The target is a siderophore-interacting protein from Microbacterium: MGWTGYGLHWHPGDAGRFLIIADETAFPAVRGILDSLGPDARAEVILECGHPADDLISPAAPDTTRVHRVLRDAPDSTAIERAVHAWGATHGASAREDTAFYAWIAGESGMTTGIRRYLTSDLGIPKDRVSFLGYWRRGGPLVG

The starting binder is an antibody Fv: VH: QVQLQQSGPELVRPGASVKMSCKASGYTFTDYYMHWVKQRPGQALEWIGMIYPKEGYPTLNQKFRGKATLNVDKSSNTAYMQLSSLTSEDSAVYYCARLTDEDDYWGQGTTLTVSS VL: DIQMTQSPASLSASVGETVTITCRASENIFDYLTWYQQKQGKSPQLLVYNADYLSEGVPSRFSGSGSGTQFSLKINSLQPEDFGGYFCQHFDIDYFTFGGGTKLEVK

Predicted starting complex, target first:
């Protein structure tokens, strides 16, 4: 059975320009998504890690992909949000008008919700071109 | 009608510091990064860095860490760059610019001369 | 960090000639490449964005091409106002890089 994105909230349609934003908890899903992309796609990946050695995506990134790694600078780091804001300052207007653009955000629930709000409300990217999935929540229940 | 108005030319001594300004008008200042670019006479453009006015967070070219400091004043729509420990190598025209993937707006440039 | 190699550094040509300026990136930058023109004593001005789109008001004798690591700016049938400086620029999320520039001078 080929990769279909089932259960990942990955519904890009015929998109060919991707923004993928994730922390370590989503790296297996990121790899699956990147492996599923055709040769004409281009993907920008913004990864949040606690440590450079945790970035298992960059060493194996395909030619369709550019990876920007962001290190946490505090327990409640906003470094990845700042990187996304930098991306948006350069690309936001063009992405809003590009029907081939699709964004996927996965990881800590506050981060995914905040970045989704930035892309859709501040940049005006249509909601059907932005997907997000919270894998965990900071300060949430202990896994027992 | 986006305009970036830079402060006037500066003549300073080696070892001093200088602060130059870039006043923005015609757009929402907090929505776009402000870039700073150095150009020595007859030479290429060098990217110094950028600052996000909404949060005041700067990003610098590593070459300019310790040399340049970027700030903004949101109430006056003005970006600032301070250069420290000046040497003759800092003599140049400095531009502020609003750059995206599809458009550009440049200030007129500030000429800095570092002279004994 | 991505390095941009622009060539030639200097170019002499006559009015009416066609010239080509190149930029090479040290790694794949998709089409994230901008061309600027800078006339003597003036600020840079955008010519080409996203490798091959002309900025508003730029004459059709200018054209950009390329993707990945190899990019060109072509100027057909040079006019007197085309002499000056030309720069490529790569942009990334938190890093911007200019090529070394090309001085286009009248022969």
């Amino acid at each position: 059975m080929g990769w279909t994105g089932y259960g990942l909230h990955w519904h890009p349609g015929d998109a060919g320009r991707f923004l993928i934003i994730a922390d370590e908890t989503a790296f297996p899903a990121v790899r699956g998504i990147l492996d599923s992309l055709g040769p004409d796609a281009r993907a920008e990946v913004i990864l949040e890690c606690g440590h450079p050695a945790d970035d298992l995506i960059s060493p194996a990134a395909p030619d369709t992909t550019r990876v920007h790694r962001v290190l946490r600078d505090a327990p409640d780091s906003t470094a990845i949000e700042r990187a996304v804001h930098a991306w948006g300052a350069t690309h936001g207007a063009s992405a809003r008008e590009d029907t081939a653009f699709y964004a996927w955000i996965a990881g800590e629930s506050g981060m995914t919700t905040g970045i989704r709000r930035y892309l859709t409300s501040d940049l005006g990217i249509p909601k059907d071109r932005v997907s997000f999935l919270g894998y965990w929540r900071r300060g949430g229940p202990l896994v027992g | 009608q986006v305009q970036l108005q830079q402060s006037g030319p500066e003549l300073v001594r080696p070892g001093a510091s200088v602060k130059m300004s870039c006043k923005a008008s015609g757009y929402t200042f907090t929505d776009y990064y402000m870039h700073w670019v150095k150009q020595r006479p007859g030479q290429a453009l060098e990217w110094i860095g950028m600052i996000y006015p909404k949060e005041g967070y700067p990003t610098l070219n590593q070459k300019f860490r310790g040399k340049a400091t970027l700030n903004v004043d949101k109430s006056s729509n003005t970006a600032y760059m301070q250069l420290s420990s000046l040497t003759s190598e800092d003599s140049a025209v400095y531009y502020c610019a609003r750059l995206t993937d599809e458009d550009d707006y440049w200030g007129q440039g500030t000429t800095l001369t570092v002279s004994s | 960090d991505i390095q941009m190699t622009q060539s030639p550094a200097s170019l002499s040509a006559s009015v009416g000639e066609t010239v080509t300026i190149t930029c090479r990136a040290s790694e794949n930058i998709f089409d994230y490449l901008t061309w600027y023109q800078q006339k003597q004593g003036k600020s840079p001005q955008l010519l080409v964005y996203n490798a091959d789109y002309l900025s508003e008001g730029v004459p059709s004798r200018f054209s950009g091409s390329g993707s990945g690591t190899q990019f060109s700016l072509k100027i057909n049938s040079l006019q007197p106002e085309d002499f000056g400086g030309y720069f490529c620029q790569h942009f990334d999320i938190d890093y911007f890089t200019f090529g070394g520039g090309t001085k286009l001078e009248v022969k």

Numbering is sequential along each chain; binder residues carry VH or VL, and all others are the target's. VH lies along the target helix running through Arg82 to Ser94, while VL reaches from that helix across strands bearing Arg42, Glu44 and Arg66. All structures and outcomes here are computed predictions, untested by experiment. Each variant is compared with its parent, the best design so far.

Do VH Asp101 to Glu and VL Phe30 to Val cost us any binding?

Result: Yes, predicted binding falls sharply. VH Glu101 keeps the hydrogen bonds to Thr90, His91 and Ser94 and adds salt bridges to Arg17 and Arg42. VL Val30 touches only Thr64, where the ring also covered Arg42, Thr65 and Arg66. These mixed changes leave the cause unclear.

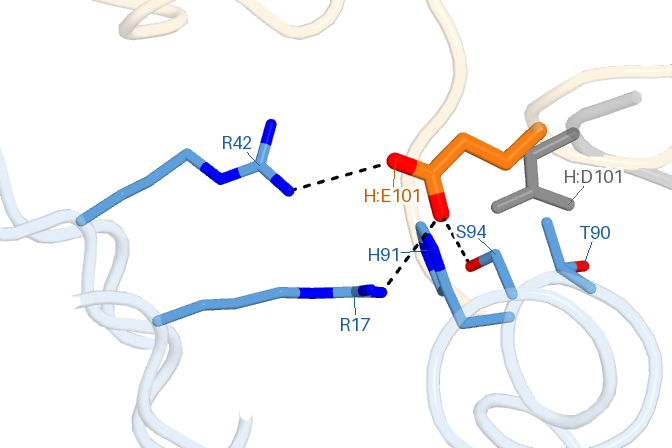
VH Asp101 to Glu, old side chain gray and new orange, with target Arg17, Arg42 and His91 in blue. The close-ups each come from a single predicted structure, whose polar contacts are dashed; a bond that most other predictions lack is treated as absent in the text.

What verdict would you give VH Tyr33 to His with VH Lys54 to Arg?

Result: Favourable; predicted binding goes up, and this becomes the parent. VH His33, in CDR-H1, still rests on Ala86 and Ala89 and adds a hydrogen bond to the Ala86 backbone. VH Arg54, like the lysine, only grazes Asp122. Nearby, VH Tyr52 gains a bond to Tyr118, so the pair may improve the fit along the helix.

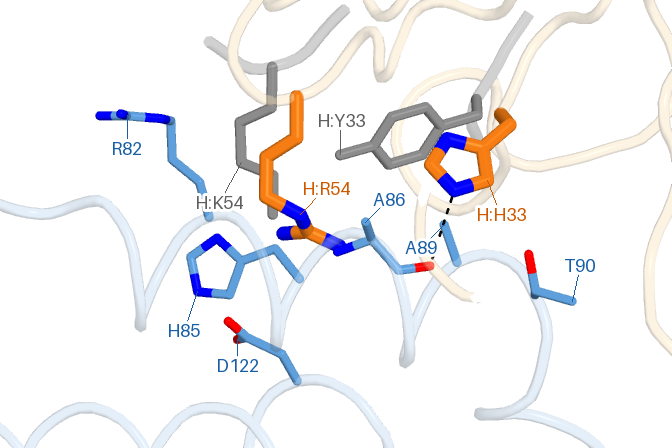
VH Tyr33 to His and VH Lys54 to Arg, with Ala86, Ala89 and Asp122.

Do VL Phe30 to Gly and VL Ile93 to Leu impair binding?

Result: No; modelled binding is about the same, and the parent stays. VL Gly30 gives up the ring's contacts, while VL Leu93 keeps His68 and Trp87 but loses Ile46 and Ala83. The CDR-L1 ring seems less important than its footprint suggests.

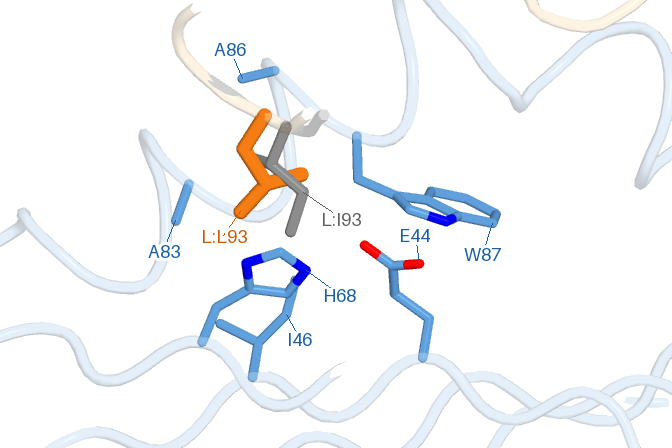
VL Ile93 to Leu, with Ile46, His68 and Trp87.

Is there a binding cost to VL Asp92 to Ile with VL Ile93 to Thr?

Result: Yes, a large predicted loss. VL Ile92 lies against Arg66 without the former salt bridge, and VL Thr93 withdraws from the patch around Ile46 and Trp87. CDR-L3 gives up both charge pairing and hydrophobic packing, and either could matter.

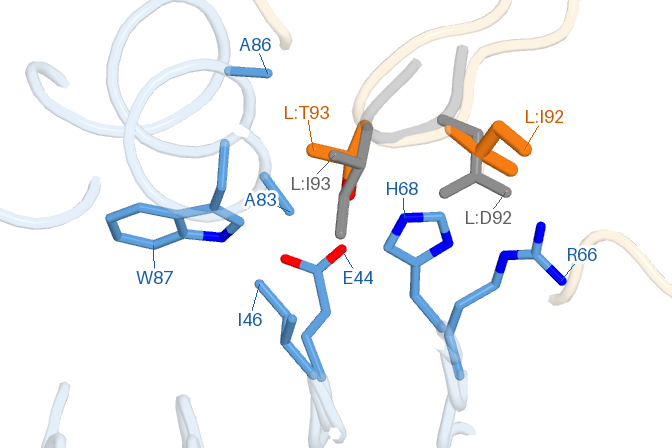
VL Asp92 to Ile and VL Ile93 to Thr, with Ile46, Arg66 and Trp87.

How would you judge VH Asp101 to Gln with VL His90 to Gln?

Result: Unfavourable; expected binding drops steeply. In the parent, VH Asp101 pairs with Arg17, while VL His90 only brushes Arg66. The variant cannot be placed reliably, so blaming the lost charge is only an inference.

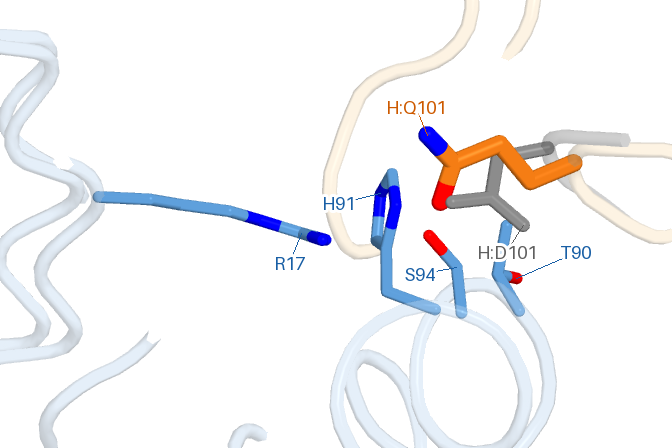
VH Asp101 to Gln, with Arg17, His91 and Ser94.

Do VH Tyr57 to Arg and VL Ile29 to Arg impair binding?

Result: Yes, predicted binding is badly impaired. The parent's VH Tyr57 leans on Arg82, and VL Ile29 sits at the edge of Arg66. New positive charges near these arginines may be repelled, though no dependable pose shows this.

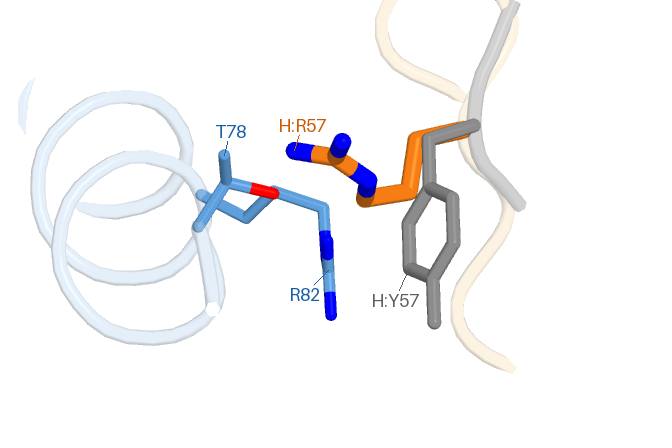
VH Tyr57 to Arg, overlaid on the parent's pose, with Thr78 and Arg82.

Do VH Tyr52 to Ser and VL Ile93 to Phe cost us anything?

Result: No cost; computed binding holds, and the parent is kept. VH Ser52 loses the tyrosine's contacts with His85, Ala89 and Tyr118. VL Phe93 covers the isoleucine's patch and adds Ala86. Both may be tolerated, or a gain may offset a loss.

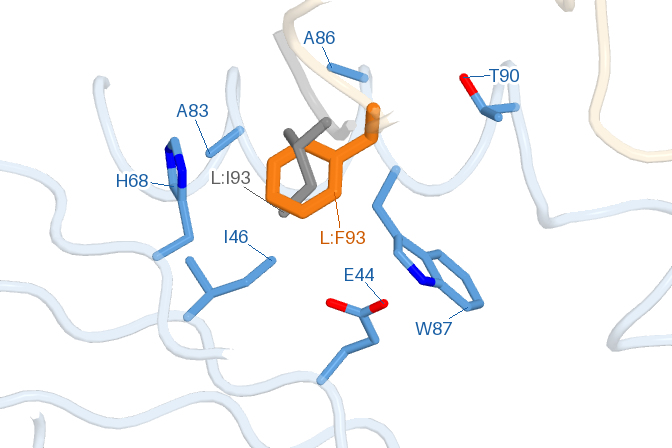
VL Ile93 to Phe, with Ile46, Ala86 and Trp87.

What is your verdict on VH Glu102 to Gly with VL Tyr32 to Asn?

Result: Unfavourable; predicted binding goes down. VH Gly102 no longer reaches Ser94, and VL Asn32 keeps the hydrogen bond to Glu44 but loses the ring's contact with His91. Thinner packing at this end of the helix is a plausible cause.

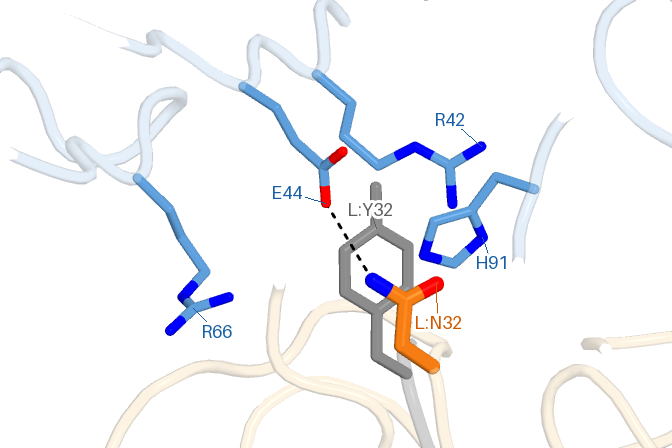
VL Tyr32 to Asn, with Glu44 and His91.

Is binding impaired by VH Thr100 to Asn with VH Asp101 to Thr?

Result: Yes, severely, in the prediction. In CDR-H3, VH Asn100 turns a marginal contact into a hydrogen bond to the Ala89 backbone. VH Thr101 still bonds to Thr90 and His91 but loses the Arg17 salt bridge and the Ser94 hydrogen bond, which may outweigh the gains.

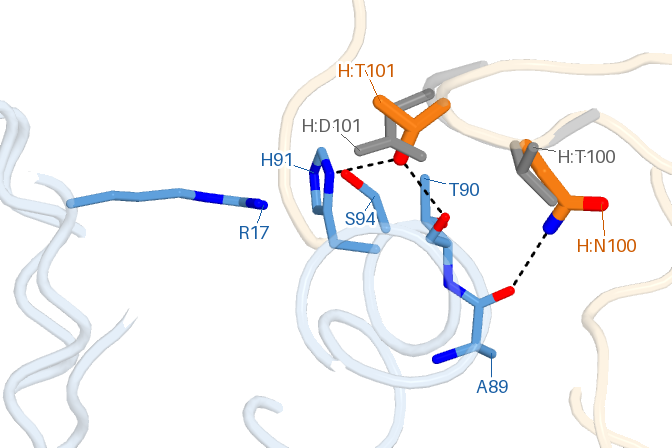
VH Thr100 to Asn and VH Asp101 to Thr, with Arg17, Ala89 and Ser94.

Do we lose binding with VH Asp101 to Tyr and VL Asp94 to Ile?

Result: Yes, modelled binding is far weaker, with no trustworthy pose. VL Asp94 has no lasting contact to lose, so suspicion falls on putting a bulky ring where VH Asp101 meets Arg17, His91 and Ser94.

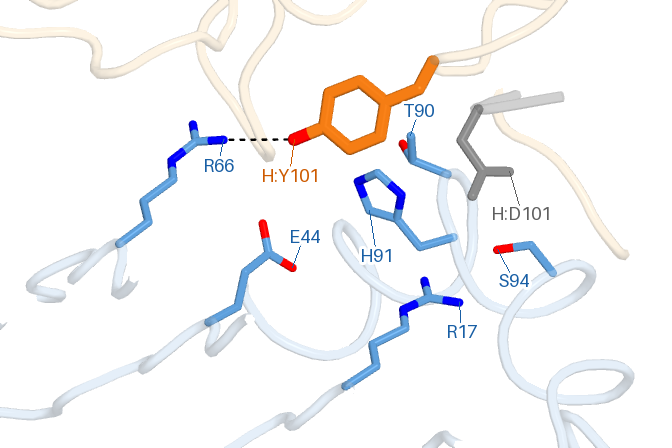
VH Asp101 to Tyr, with Arg17, His91 and Ser94.

How would you rate VH Tyr57 to Glu with VL Asp92 to Ile?

Result: Unfavourable; predicted binding falls a long way. The mutations remove the ring against Arg82 and the acid paired with Arg66, and the new arrangement is uncertain. This second loss involving VL Ile92 suggests the salt bridge matters, without isolating it.

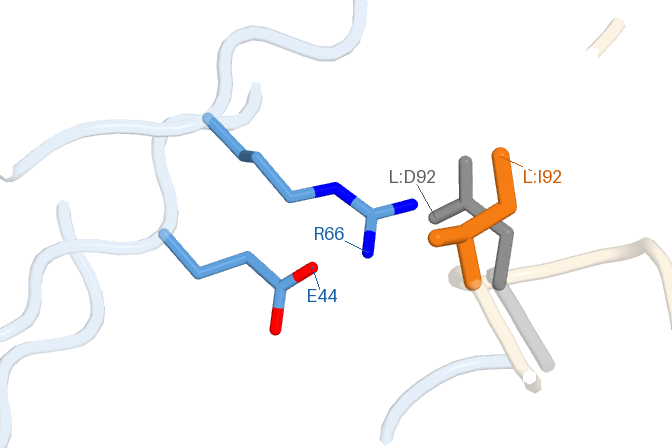
VL Asp92 to Ile, overlaid on the parent's pose, with Glu44 and Arg66.

Do VH Asp101 to Asn and VL Ile93 to Tyr impair binding?

Result: Yes, expected binding is greatly impaired, and the new contacts cannot be read with confidence. VH Asn101 keeps aspartate's size but lacks the charge that pairs with Arg17. VL Tyr93 brings a hydroxyl that may suit the largely nonpolar Ile46 and Trp87 patch poorly.

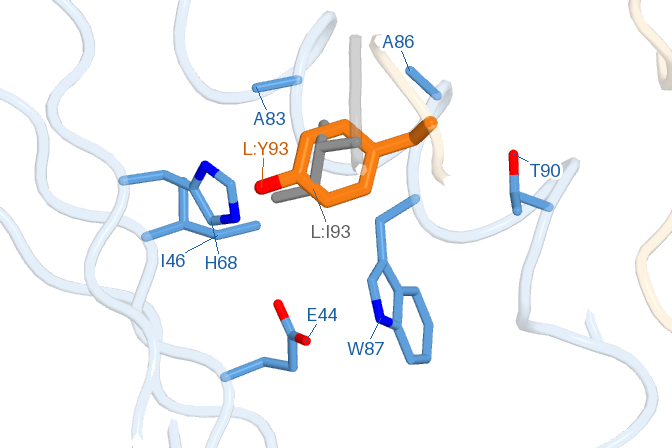
VL Ile93 to Tyr, with Ile46, His68 and Trp87.

Do VH Glu55 to Asn and VH Asp101 to Gln carry a binding cost?

Result: Yes, a heavy predicted one. In the parent, VH Glu55 hydrogen-bonds to His85 and VH Asp101 pairs with Arg17. Both acids become neutral amides, which may weaken these polar contacts, but the variant has no settled pose to inspect.

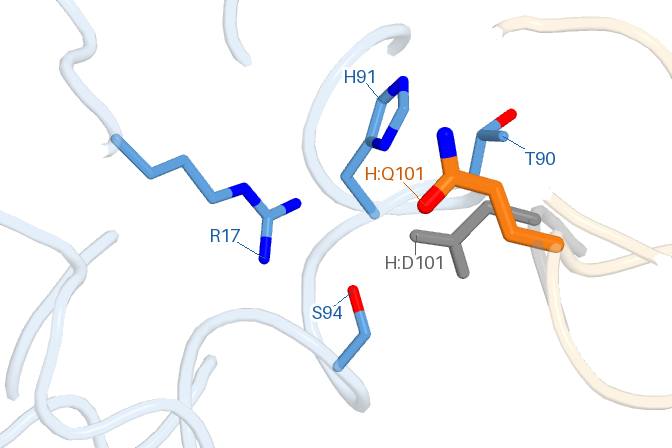
VH Asp101 to Gln, overlaid on the parent's pose, with Arg17 and His91.

What verdict would you give VH His33 to Leu with VL Phe30 to Tyr?

Result: Neutral; computed binding is roughly flat, and the parent stands. VH Leu33 keeps Ala89 but lets go of Ala86, while VL Tyr30 trades Arg42 for Asp63 and bonds to the Thr65 backbone. The effects may be small or may cancel.

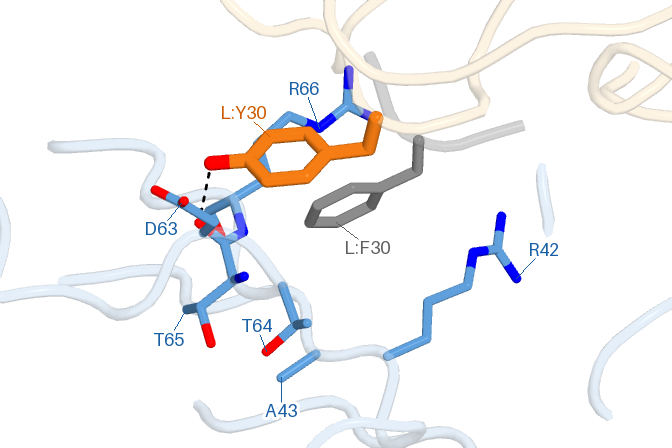
VL Phe30 to Tyr, with Arg42, Asp63 and Thr65.

Do VH Tyr52 to Asp and VL Asp94 to Phe impair binding?

Result: No, they improve predicted binding, and both are carried forward. VH Asp52 only skims His85, giving up Ala89 and Tyr118, but VH Arg54 now lies against Tyr118. VL Phe94 reaches Ala83, where the aspartate had no stable contact. The added nonpolar packing may help, though neither mutation is tested alone.

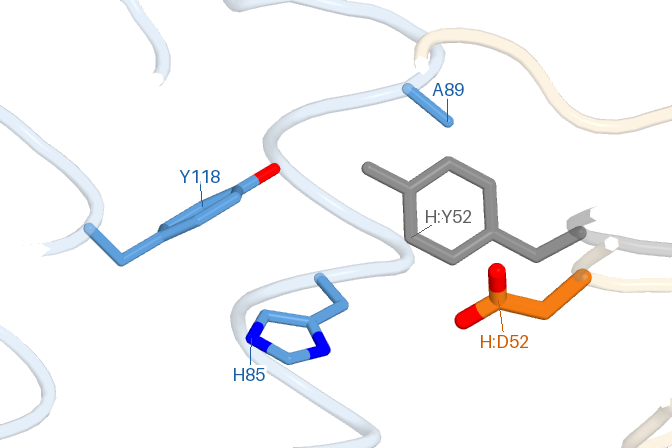
VH Tyr52 to Asp, with His85, Ala89 and Tyr118.

Do VH Arg54 to Lys and VH Asp101 to Ile cost us binding?

Result: Yes, much of the predicted binding is lost. VH Lys54 keeps the parent's salt bridge to Asp122 but leaves Tyr118. VH Ile101 retains the backbone bond to Thr90, yet its hydrocarbon side chain cannot bond to Arg17, His91 or Ser94, probably the greater loss.

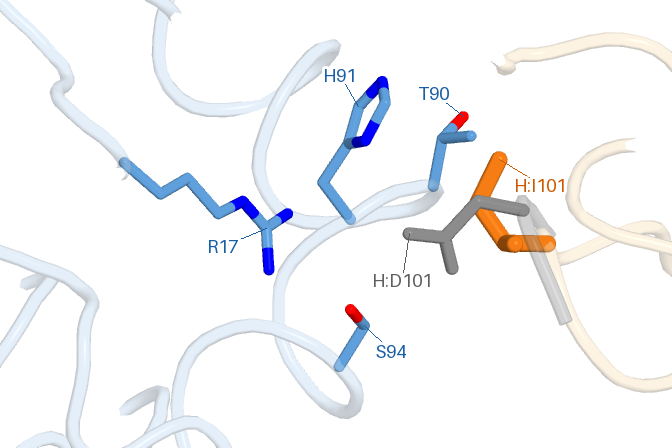
VH Asp101 to Ile, with Arg17, Thr90, His91 and Ser94.

How would you judge VH Asp31 to Leu with VL Phe91 to Tyr?

Result: Favourable; modelled binding rises, and both mutations are kept. VH Asp31 scarcely reaches Ala89, whereas VH Leu31 rests against Asp122; removing an acid near that acid may help. VL Tyr91 keeps its backbone bond to Arg66 and its contact with Thr90 but loses His91. The credit cannot be divided.

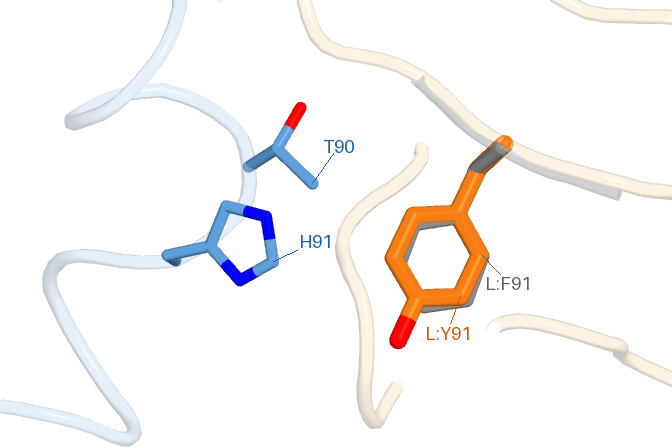
VL Phe91 to Tyr, with Thr90 and His91.

This variant is the best overall, predicted to bind far better than the start: VH: QVQLQQSGPELVRPGASVKMSCKASGYTFTLYHMHWVKQRPGQALEWIGMIDPREGYPTLNQKFRGKATLNVDKSSNTAYMQLSSLTSEDSAVYYCARLTDEDDYWGQGTTLTVSS VL: DIQMTQSPASLSASVGETVTITCRASENIFDYLTWYQQKQGKSPQLLVYNADYLSEGVPSRFSGSGSGTQFSLKINSLQPEDFGGYFCQHYDIFYFTFGGGTKLEVK

It carries VH Leu31, His33, Asp52 and Arg54, together with VL Tyr91 and Phe94.

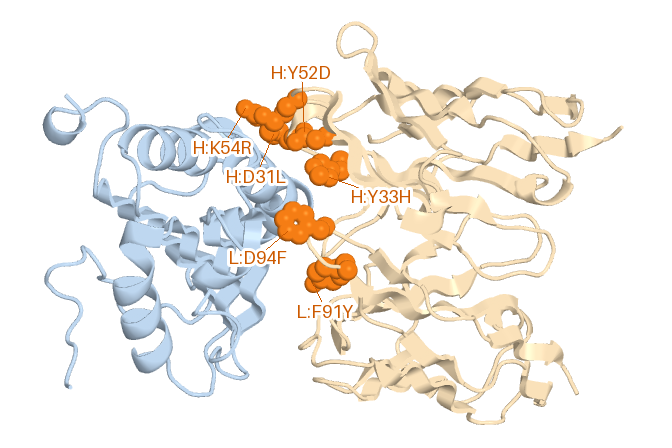
The final complex, target pale blue and binder pale orange, with side chains that differ from the start as orange spheres.

Against this target, the predictions favour above all a short acid at VH 101, pairing with Arg17 and bonding to Thr90, His91 and Ser94. Variants with Glu, Gln, Asn, Thr, Tyr or Ile there all fare far worse, although each carries a second mutation. The predictions also favour an acid at VL 92 facing Arg66 and a hydrophobic residue at VL 93 against His68 and Trp87, where Ile, Leu and Phe all appear acceptable.

The predicted gains come in pairs: VH His33 with VH Arg54, VH Asp52 with VL Phe94, and VH Leu31 with VL Tyr91. Together they extend packing around Ala83, Tyr118 and Asp122. The rings at VL 30 and VH 52 seem dispensable. On weaker evidence, the predictions favour keeping VH Tyr57, VH Glu102 and VL Tyr32, and avoiding hydroxyl groups at VL 93 or new positive charges beside Arg66 and Arg82.